# Changing an antibody Fv against a DUF3253 protein

The target is a DUF3253 domain-containing protein from a Solirubrobacterales bacterium.

Target sequence: MATHSYIEAGIEEIVRVLRGSRVLTRQRLDEALNASDWPDGMFEAALRRAVEQGRVRRLQDGLLEIGSDEWV

Starting Fv, with heavy (H:) and light (L:) chains each numbered sequentially: VH: EVQLLESGGGLVQPGGSLRLSCAASGFTFNNNDMGWVRQAPGKGLEWVSSIWNIGDATYYADSVKGRFTISRDNSKNTLYLQMNSLRAEDTAVYYCAKRPSFFSKDNAGYWGQGTLVTVSS VL: DIQMTQSPSSLSASVGDRVTITCRASQYIYYSLNWYQQKPGKAPKLLIYSADFLESGVPSRFSGSGSGTDFTLTISSLQPEDFATYYCQQIYRYPYTFGQGTKVEIK

Predicted structure:
Amino acid sequence: MATHSYIEAGIEEIVRVLRGSRVLTRQRLDEALNASDWPDGMFEAALRRAVEQGRVRRLQDGLLEIGSDEWV
Amino acid sequence: EVQLLESGGGLVQPGGSLRLSCAASGFTFNNNDMGWVRQAPGKGLEWVSSIWNIGDATYYADSVKGRFTISRDNSKNTLYLQMNSLRAEDTAVYYCAKRPSFFSKDNAGYWGQGTLVTVSS
Amino acid sequence: DIQMTQSPSSLSASVGDRVTITCRASQYIYYSLNWYQQKPGKAPKLLIYSADFLESGVPSRFSGSGSGTDFTLTISSLQPEDFATYYCQQIYRYPYTFGQGTKVEIK
Repeated sequence: MATHSYIEAGIEEIVRVLRGSRVLTRQRLDEALNASDWPDGMFEAALRRAVEQGRVRRLQDGLLEIGSDEWV
Repeated sequence: EVQLLESGGGLVQPGGSLRLSCAASGFTFNNNDMGWVRQAPGKGLEWVSSIWNIGDATYYADSVKGRFTISRDNSKNTLYLQMNSLRAEDTAVYYCAKRPSFFSKDNAGYWGQGTLVTVSS
Repeated sequence: DIQMTQSPSSLSASVGDRVTITCRASQYIYYSLNWYQQKPGKAPKLLIYSADFLESGVPSRFSGSGSGTDFTLTISSLQPEDFATYYCQQIYRYPYTFGQGTKVEIK
């Protein structure tokens, strides 16, 4: 059994994609991660948690940006 | 069943070019990031390149940047690696790899059996 | 670049032994680590992804643990088919570097 939650694994997938591109539309992020295949509510929960942690920033116009501590 | 079948390897002189192909089947190719990993004889694994699922982002190891180009044709379920200006240190078995996609229907990671590229005079 | 250092480089063990292989990242990588098995003359095979999730079809005697910089692959009871070389790979940041490998041999 895994020692961390599926939400934590989902956060890492979201951050990994944004680290590669720095900024994406929500739609492009969904496509990159096949978000429709995730269990109901899991993608939203992971994204919300990533934003709460400062690992992802919500910008205007639906854009998402990698957090400053993740950007190097 | 998932299959990744590499081809295009062979013997080539320094400065030459080769194009590797990887025919994919058994999964939804355009939903999955792909990559190339190489292994020099008797050595460990080295990541070479990655390409995102619809081909809109590509990444390269510094050792191959500017010389190698990764691409994909999602209509043919095929991944490519164009290798130019080949050097002796590029000699390796080249593996096509599907990255595991967490929560995806095609979540498993797979590797092909590899194709040998030998660069020598 | 993130360096991945495996320990030990090689080990000898008997069938039934508990085997532990470690992998250390030079930077914090959260859970972004995969483990692979490679037998001589064969392609690598994914065992563990996201540090501790077991790939489908991989026997439950394999487990992964760790986060941040220190990670462990454990084989709870070594079987004859487990004699192979094992690699970790970070997928936190390009370039996605591998450890140098750990060869597990029969004692």

Every structure and binding outcome here is a computed prediction, with no measurement behind it.

## 1. H:N31R

Is predicted binding better after H:N31R, or not? Better, yes, and by a wide margin. In CDR-H1, H:Asn31 rests against the target's Asn34 and hydrogen-bonds to it through the backbone. Arginine keeps both contacts, adds a side-chain hydrogen bond to Asn34, and forms a salt bridge with target Asp37. Its length and positive charge probably suit this polar, acidic loop. This design becomes the baseline.

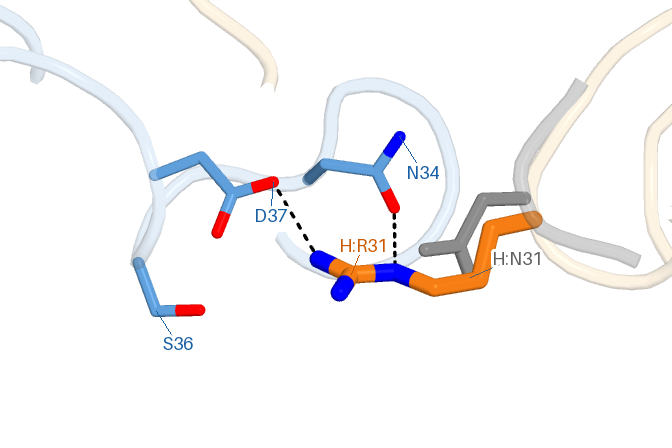
H:N31R beside target Asn34 and Asp37, with the old side chain gray, the new one orange and target residues blue. Each close-up shows one of several predicted models, with close polar atoms joined by dashes; the text goes by what most predictions agree on, which may be fewer bonds.

## 2. L:Y30R

How does L:Y30R affect recognition of the target? Predicted recognition looks essentially the same. L:Tyr30, in CDR-L1, lies against target Glu12 and Arg55. Arginine touches both and makes a salt bridge with Glu12, but also brings its charge close to Arg55. Attraction and repulsion may roughly cancel. The baseline stays.

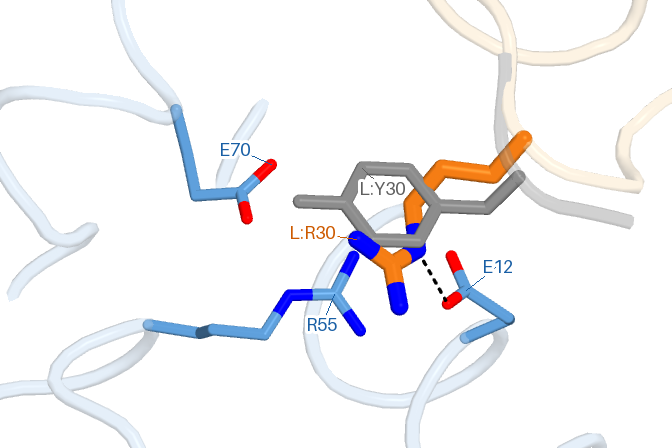
L:Y30R with target Glu12, Arg55 and Glu70.

## 3. H:F102P/L:Y30R

Does H:F102P/L:Y30R strengthen binding? Yes, it is predicted to. In CDR-H3, proline sits against target Glu13 as H:Phe102 did, while H:Ser104 gains a hydrogen bond to target Asn34. L:Arg30 again meets both Glu12 and Arg55, and L:Asp52 loses a hydrogen bond to target His4.

Since L:Y30R alone makes little difference, the gain seems to need the proline, by itself or with the arginine. Its rigid ring may steady the loop. Both changes enter the baseline.

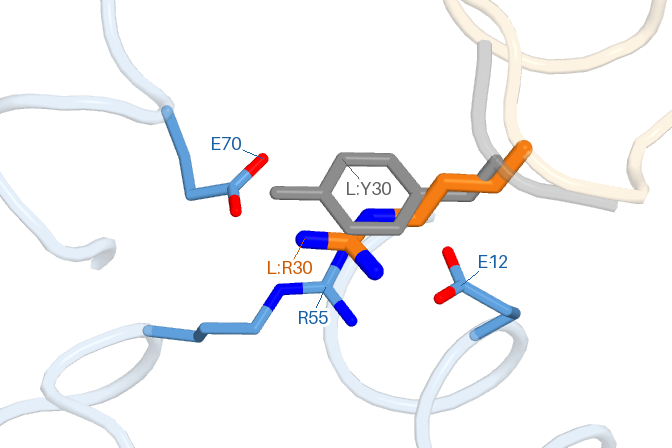
The L:Y30R change of this pair, with target Glu12, Arg55 and Glu70.

## 4. L:I91N/L:Y94R

Is binding better after L:I91N/L:Y94R, or not? It is predicted to be far worse. In CDR-L3, position 91 only grazes target Arg16 with either side chain. L:Tyr94 lies against target Gly20, whereas arginine merely brushes Arg19 and Gly20. H:Trp52 also loses touch with target Ser21. Lost aromatic packing and extra positive charge near target arginines could both hurt, but neither change is tested alone. Neither is kept.

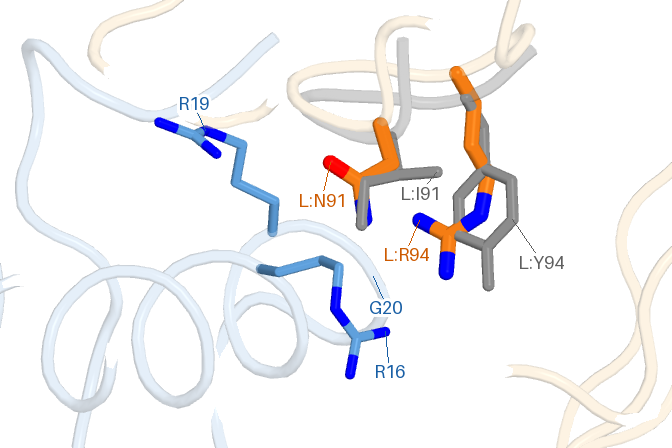
L:I91N/L:Y94R with target Arg16, Arg19 and Gly20.

## 5. H:W52Y/L:I91V

What does H:W52Y/L:I91V do to recognition? In the prediction, recognition suffers. H:Trp52, in CDR-H2, spans target Val17, Ser21 and Leu24. Tyrosine retains only Val17 of these, though it hydrogen-bonds to the backbone of Arg16. Nearby, H:Asn53 and H:Asp56 lose their polar links to target Arg28, and L:Val91 makes no lasting contact. The smaller ring may unsettle CDR-H2, although this pair cannot separate the two changes. The baseline stands.

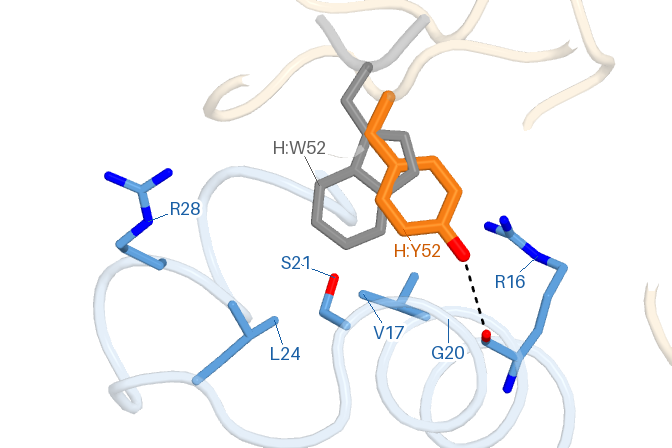
H:W52Y with target Arg16, Val17, Ser21, Leu24 and Arg28.

## 6. H:R99E

Does H:R99E strengthen binding? Yes, computed binding is stronger. H:Arg99, in CDR-H3, forms a salt bridge with target Glu13 but presses against the like-charged Arg16. Glutamate has no steady contact with the target. Meanwhile L:Tyr96 gains a hydrogen bond to Arg16, H:Ser104 trades its hydrogen bond for packing against Asn34 and Asp37, and L:Tyr92 loses a hydrogen bond to Arg19.

Relieving repulsion at Arg16 is plausibly worth more than the lost salt bridge. The change joins the baseline.

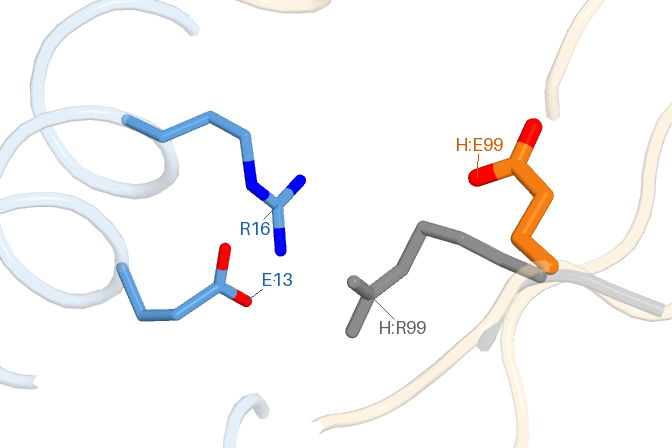
H:R99E with target Glu13 and Arg16.

## 7. L:R93H

Is binding better after L:R93H, or not? Not better; the prediction is about unchanged. L:Arg93, in CDR-L3, touches target Val72 and Arg19, despite sharing the latter's charge. Histidine keeps only Val72, and L:Tyr92 loses its hydrogen bond to target Glu70. Reduced repulsion may offset the lost contacts. Arginine stays.

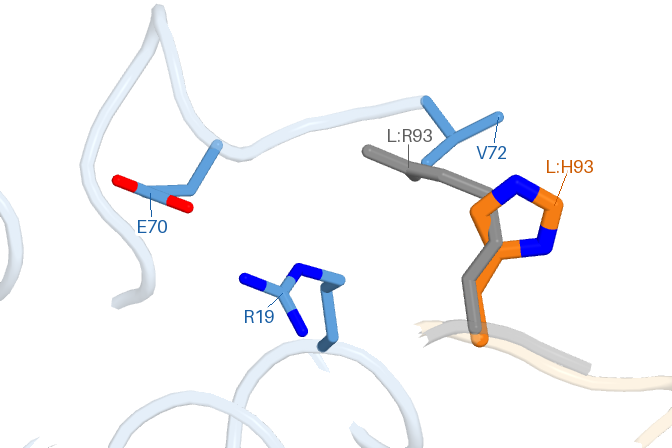
L:R93H with target Arg19, Glu70 and Val72.

## 8. H:W52Y

How does H:W52Y on its own affect recognition? Modelled recognition suffers. Tyrosine hydrogen-bonds to the backbone of target Val17 but gives up tryptophan's packing across Val17, Ser21 and Leu24. The contacts of L:Tyr94 with Gly20 and L:Tyr96 with Arg16 also go. Both designs with this tyrosine suggest that a hydrogen bond cannot replace the broad indole surface. The baseline keeps tryptophan.

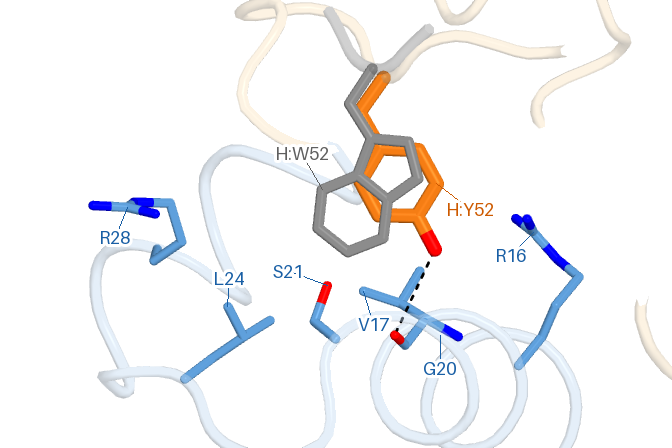
H:W52Y with target Val17, Gly20, Ser21 and Leu24.

## 9. H:N53G/L:Y96F

Does H:N53G/L:Y96F strengthen binding? No, predicted binding gets much weaker. H:Asn53, in CDR-H2, hydrogen-bonds to target Arg28 and the backbone of Glu31, and glycine does neither. In CDR-L3, phenylalanine still touches target Arg16 but lacks the hydroxyl for L:Tyr96's hydrogen bond. Packing at Glu31 and Gly20 is lost too. Each change removes polar bonding, so either or both could be responsible. Both are dropped.

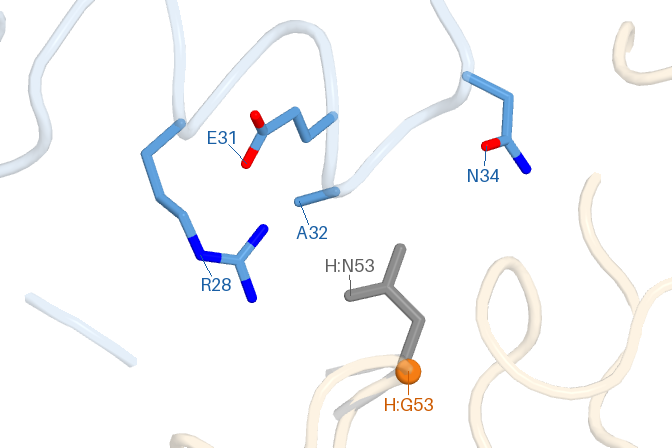
H:N53G with target Arg28, Glu31, Ala32 and Asn34.

## 10. L:R93K

Is binding better after L:R93K, or not? It is expected to be much the same. Lysine stays against target Arg19 and lets go of Val72, and the two positive charges no longer sit so close. The Val72 contact appears dispensable, and the baseline is unchanged.

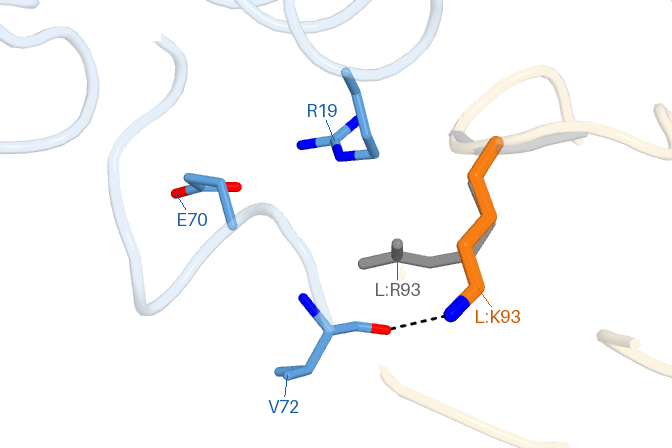
L:R93K with target Arg19, Glu70 and Val72.

## 11. H:S101L/L:F53Y

What should we expect of recognition after H:S101L/L:F53Y? As computed, it looks essentially the same. In CDR-H3, leucine settles against target Leu33 and Asn34, which H:Ser101 hardly reaches. In CDR-L2, tyrosine keeps L:Phe53's contacts with target Ala2, His4 and Tyr6, loses Ala9, and bonds to the His4 backbone. H:Ser104 gains hydrogen bonds, while H:Arg31 and L:Tyr96 lose their side-chain ones. Gains and losses seem to balance, and neither change is kept.

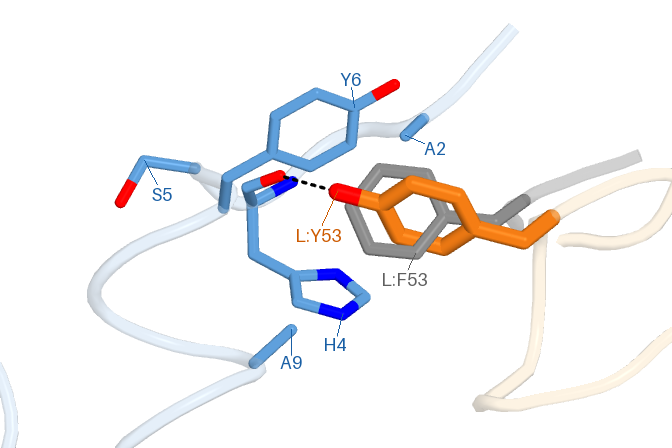
L:F53Y with target Ala2, His4, Tyr6 and Ala9.

## 12. L:Y31E

Does L:Y31E strengthen binding? No, modelled binding gets weaker. L:Tyr31, in CDR-L1, leans on target Thr3 and His4. Glutamate keeps only His4 and puts a negative charge near target Glu12, a likely source of repulsion. H:Arg31 also loses its side-chain hydrogen bond to Asn34. Tyrosine remains.

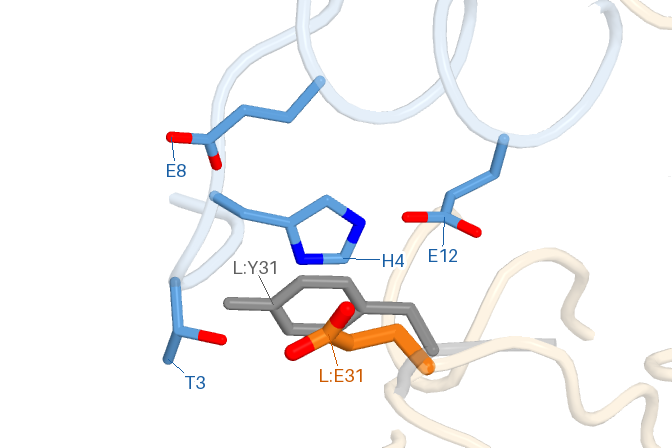
L:Y31E with target Thr3, His4, Glu8 and Glu12.

## 13. H:S101D/L:Y96E

Is binding better after H:S101D/L:Y96E, or not? The prediction is far worse. In the baseline, H:Ser101 skims target Leu33 and Asn34, and L:Tyr96 hydrogen-bonds to Arg16. Glutamate might look like a natural partner for that arginine, but this Fv cannot be placed reliably on the target, so contacts cannot explain the result. The pair is set aside.

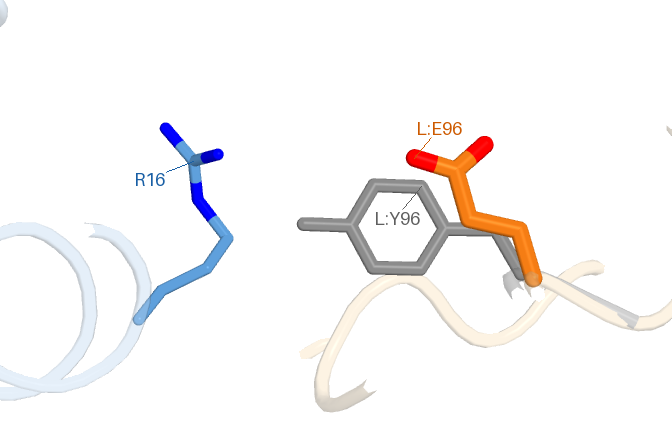
L:Y96E near target Arg16, with the variant laid onto the baseline's pose.

## 14. H:N53S

What is the effect of H:N53S on recognition? Recognition is predicted to suffer. Serine loses asparagine's hydrogen bonds to target Arg28 and the Glu31 backbone, and finds no stable replacement. Though polar, it is probably too short to bridge them. No other contacts shift, which points to the amide's own bonds as important. Asparagine stays.

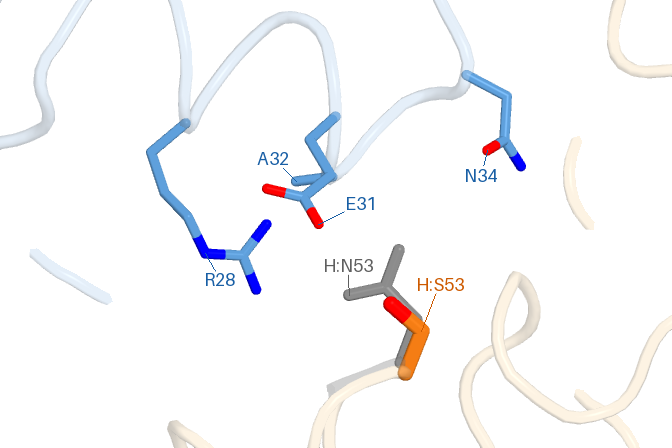
H:N53S with target Arg28, Glu31, Ala32 and Asn34.

## 15. L:R93S

Does L:R93S strengthen binding? No, predicted binding stays about the same. Serine removes the like charge beside target Arg19 but scarcely reaches that residue or Val72, and H:Arg31 loses a hydrogen bond to Asn34. With histidine, lysine and serine all tolerated, this position appears to contribute little on balance. The baseline holds.

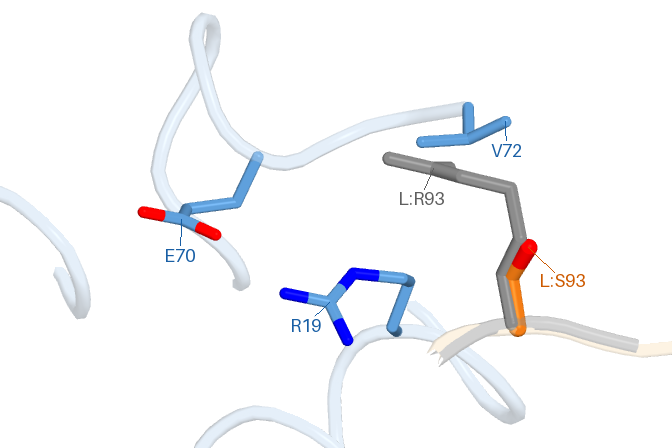
L:R93S with target Arg19, Glu70 and Val72.

## 16. L:Y31L/L:D52I

Is binding better after L:Y31L/L:D52I, or not? Not better; computed binding is about level. L:Leu31 leaves target Thr3 and touches His4, Glu8, Ala9 and Glu12. In CDR-L2, isoleucine exchanges L:Asp52's contact with Ala2 and hydrogen bonds to Thr3 for packing against His4. L:Ser50 loses a hydrogen bond to His4, and L:Phe53 and L:Tyr94 lose some packing. The new nonpolar surface may compensate. Neither change is adopted.

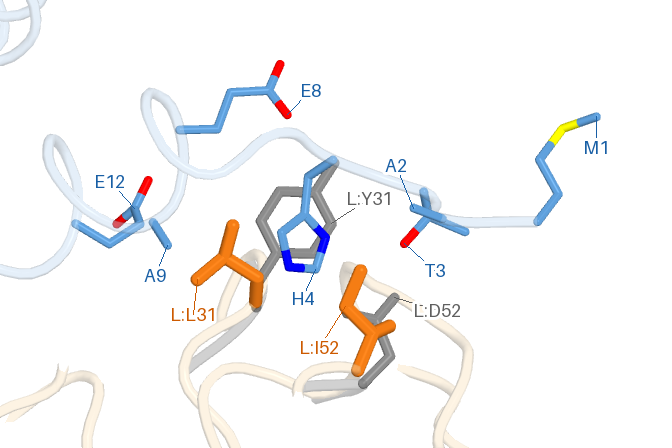
L:Y31L/L:D52I with target Ala2, Thr3, His4, Glu8, Ala9 and Glu12.

## 17. H:N53D

How does recognition respond to H:N53D? In the model, it suffers badly. One might expect aspartate to turn asparagine's hydrogen bond with target Arg28 into a salt bridge. Instead the Fv sits differently, and H:Asp53 pairs with target Arg48 and Arg58. Aspartate cannot donate a hydrogen bond as the amide does, which may cost it the Glu31 backbone. The change is rejected.

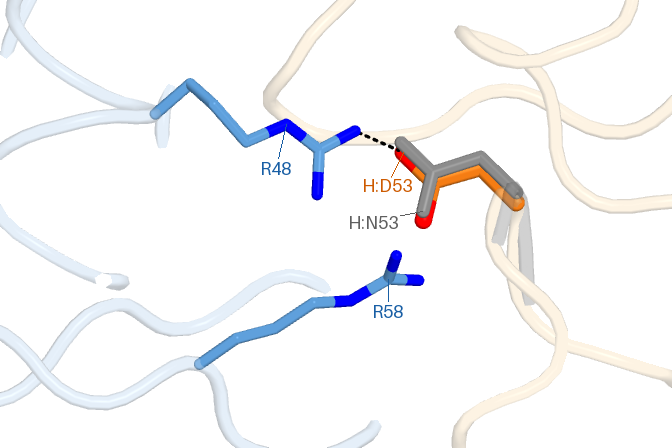
H:N53D with target Arg48 and Arg58, with the old binder laid onto the new pose.

## 18. L:Y31L

Does L:Y31L by itself strengthen binding? No, binding is predicted to stay about the same. Leucine keeps target His4 and swaps Thr3 for Glu8 and Glu12. His4 loses a hydrogen bond with L:Ser50 but gains one with the L:Gly66 backbone. The ring thus seems optional, which suggests that glutamate's trouble here is its charge. The baseline keeps tyrosine.

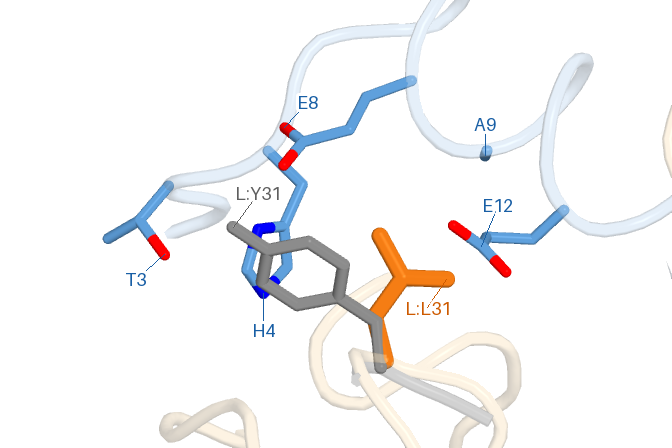
L:Y31L with target Thr3, His4, Glu8 and Glu12.

## What does this target want from a binder?

The best overall is design 6, which carries H:N31R/H:R99E/H:F102P/L:Y30R and is predicted to bind far better than the start, with a confidently modelled interface.

Final sequence: VH: EVQLLESGGGLVQPGGSLRLSCAASGFTFNRNDMGWVRQAPGKGLEWVSSIWNIGDATYYADSVKGRFTISRDNSKNTLYLQMNSLRAEDTAVYYCAKEPSPFSKDNAGYWGQGTLVTVSS VL: DIQMTQSPSSLSASVGDRVTITCRASQYIRYSLNWYQQKPGKAPKLLIYSADFLESGVPSRFSGSGSGTDFTLTISSLQPEDFATYYCQQIYRYPYTFGQGTKVEIK

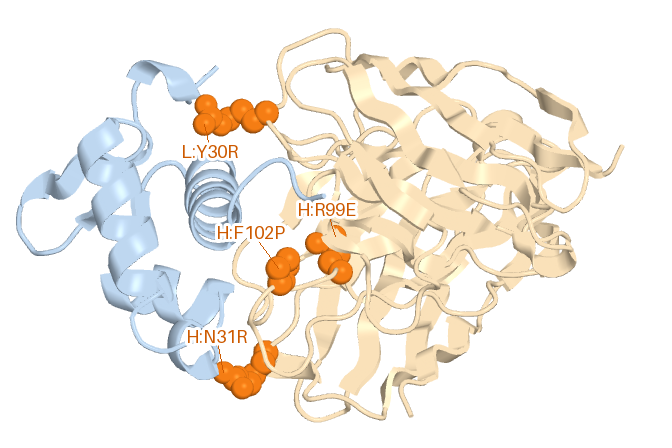
The whole final complex, with the target pale blue, the binder pale orange and side chains that differ from the start as orange spheres.

The predictions favor a long, positive side chain at H:31 to reach target Asn34 and Asp37. In CDR-H2, they favor tryptophan at H:52 over Val17, Ser21 and Leu24, and asparagine at H:53 to link Arg28 with the Glu31 backbone. In CDR-H3, they prefer glutamate to arginine at H:99, and proline at H:102, at least alongside L:Arg30.

The tyrosines at L:94 and L:96, facing target Gly20 and Arg16, look worth keeping, though each is changed only in a pair. H:Phe103 fills a largely nonpolar patch around target Tyr6, Trp38 and Met42, but no design tests it. There is more freedom at L:93, and L:31 accepts tyrosine or leucine.

The predictions argue against shrinking H:Trp52, replacing the amide of H:Asn53, crowding target Arg16 with positive charge, or placing an acid beside target Glu12. A possible salt bridge is best weighed against the charges around it and the contacts it would replace.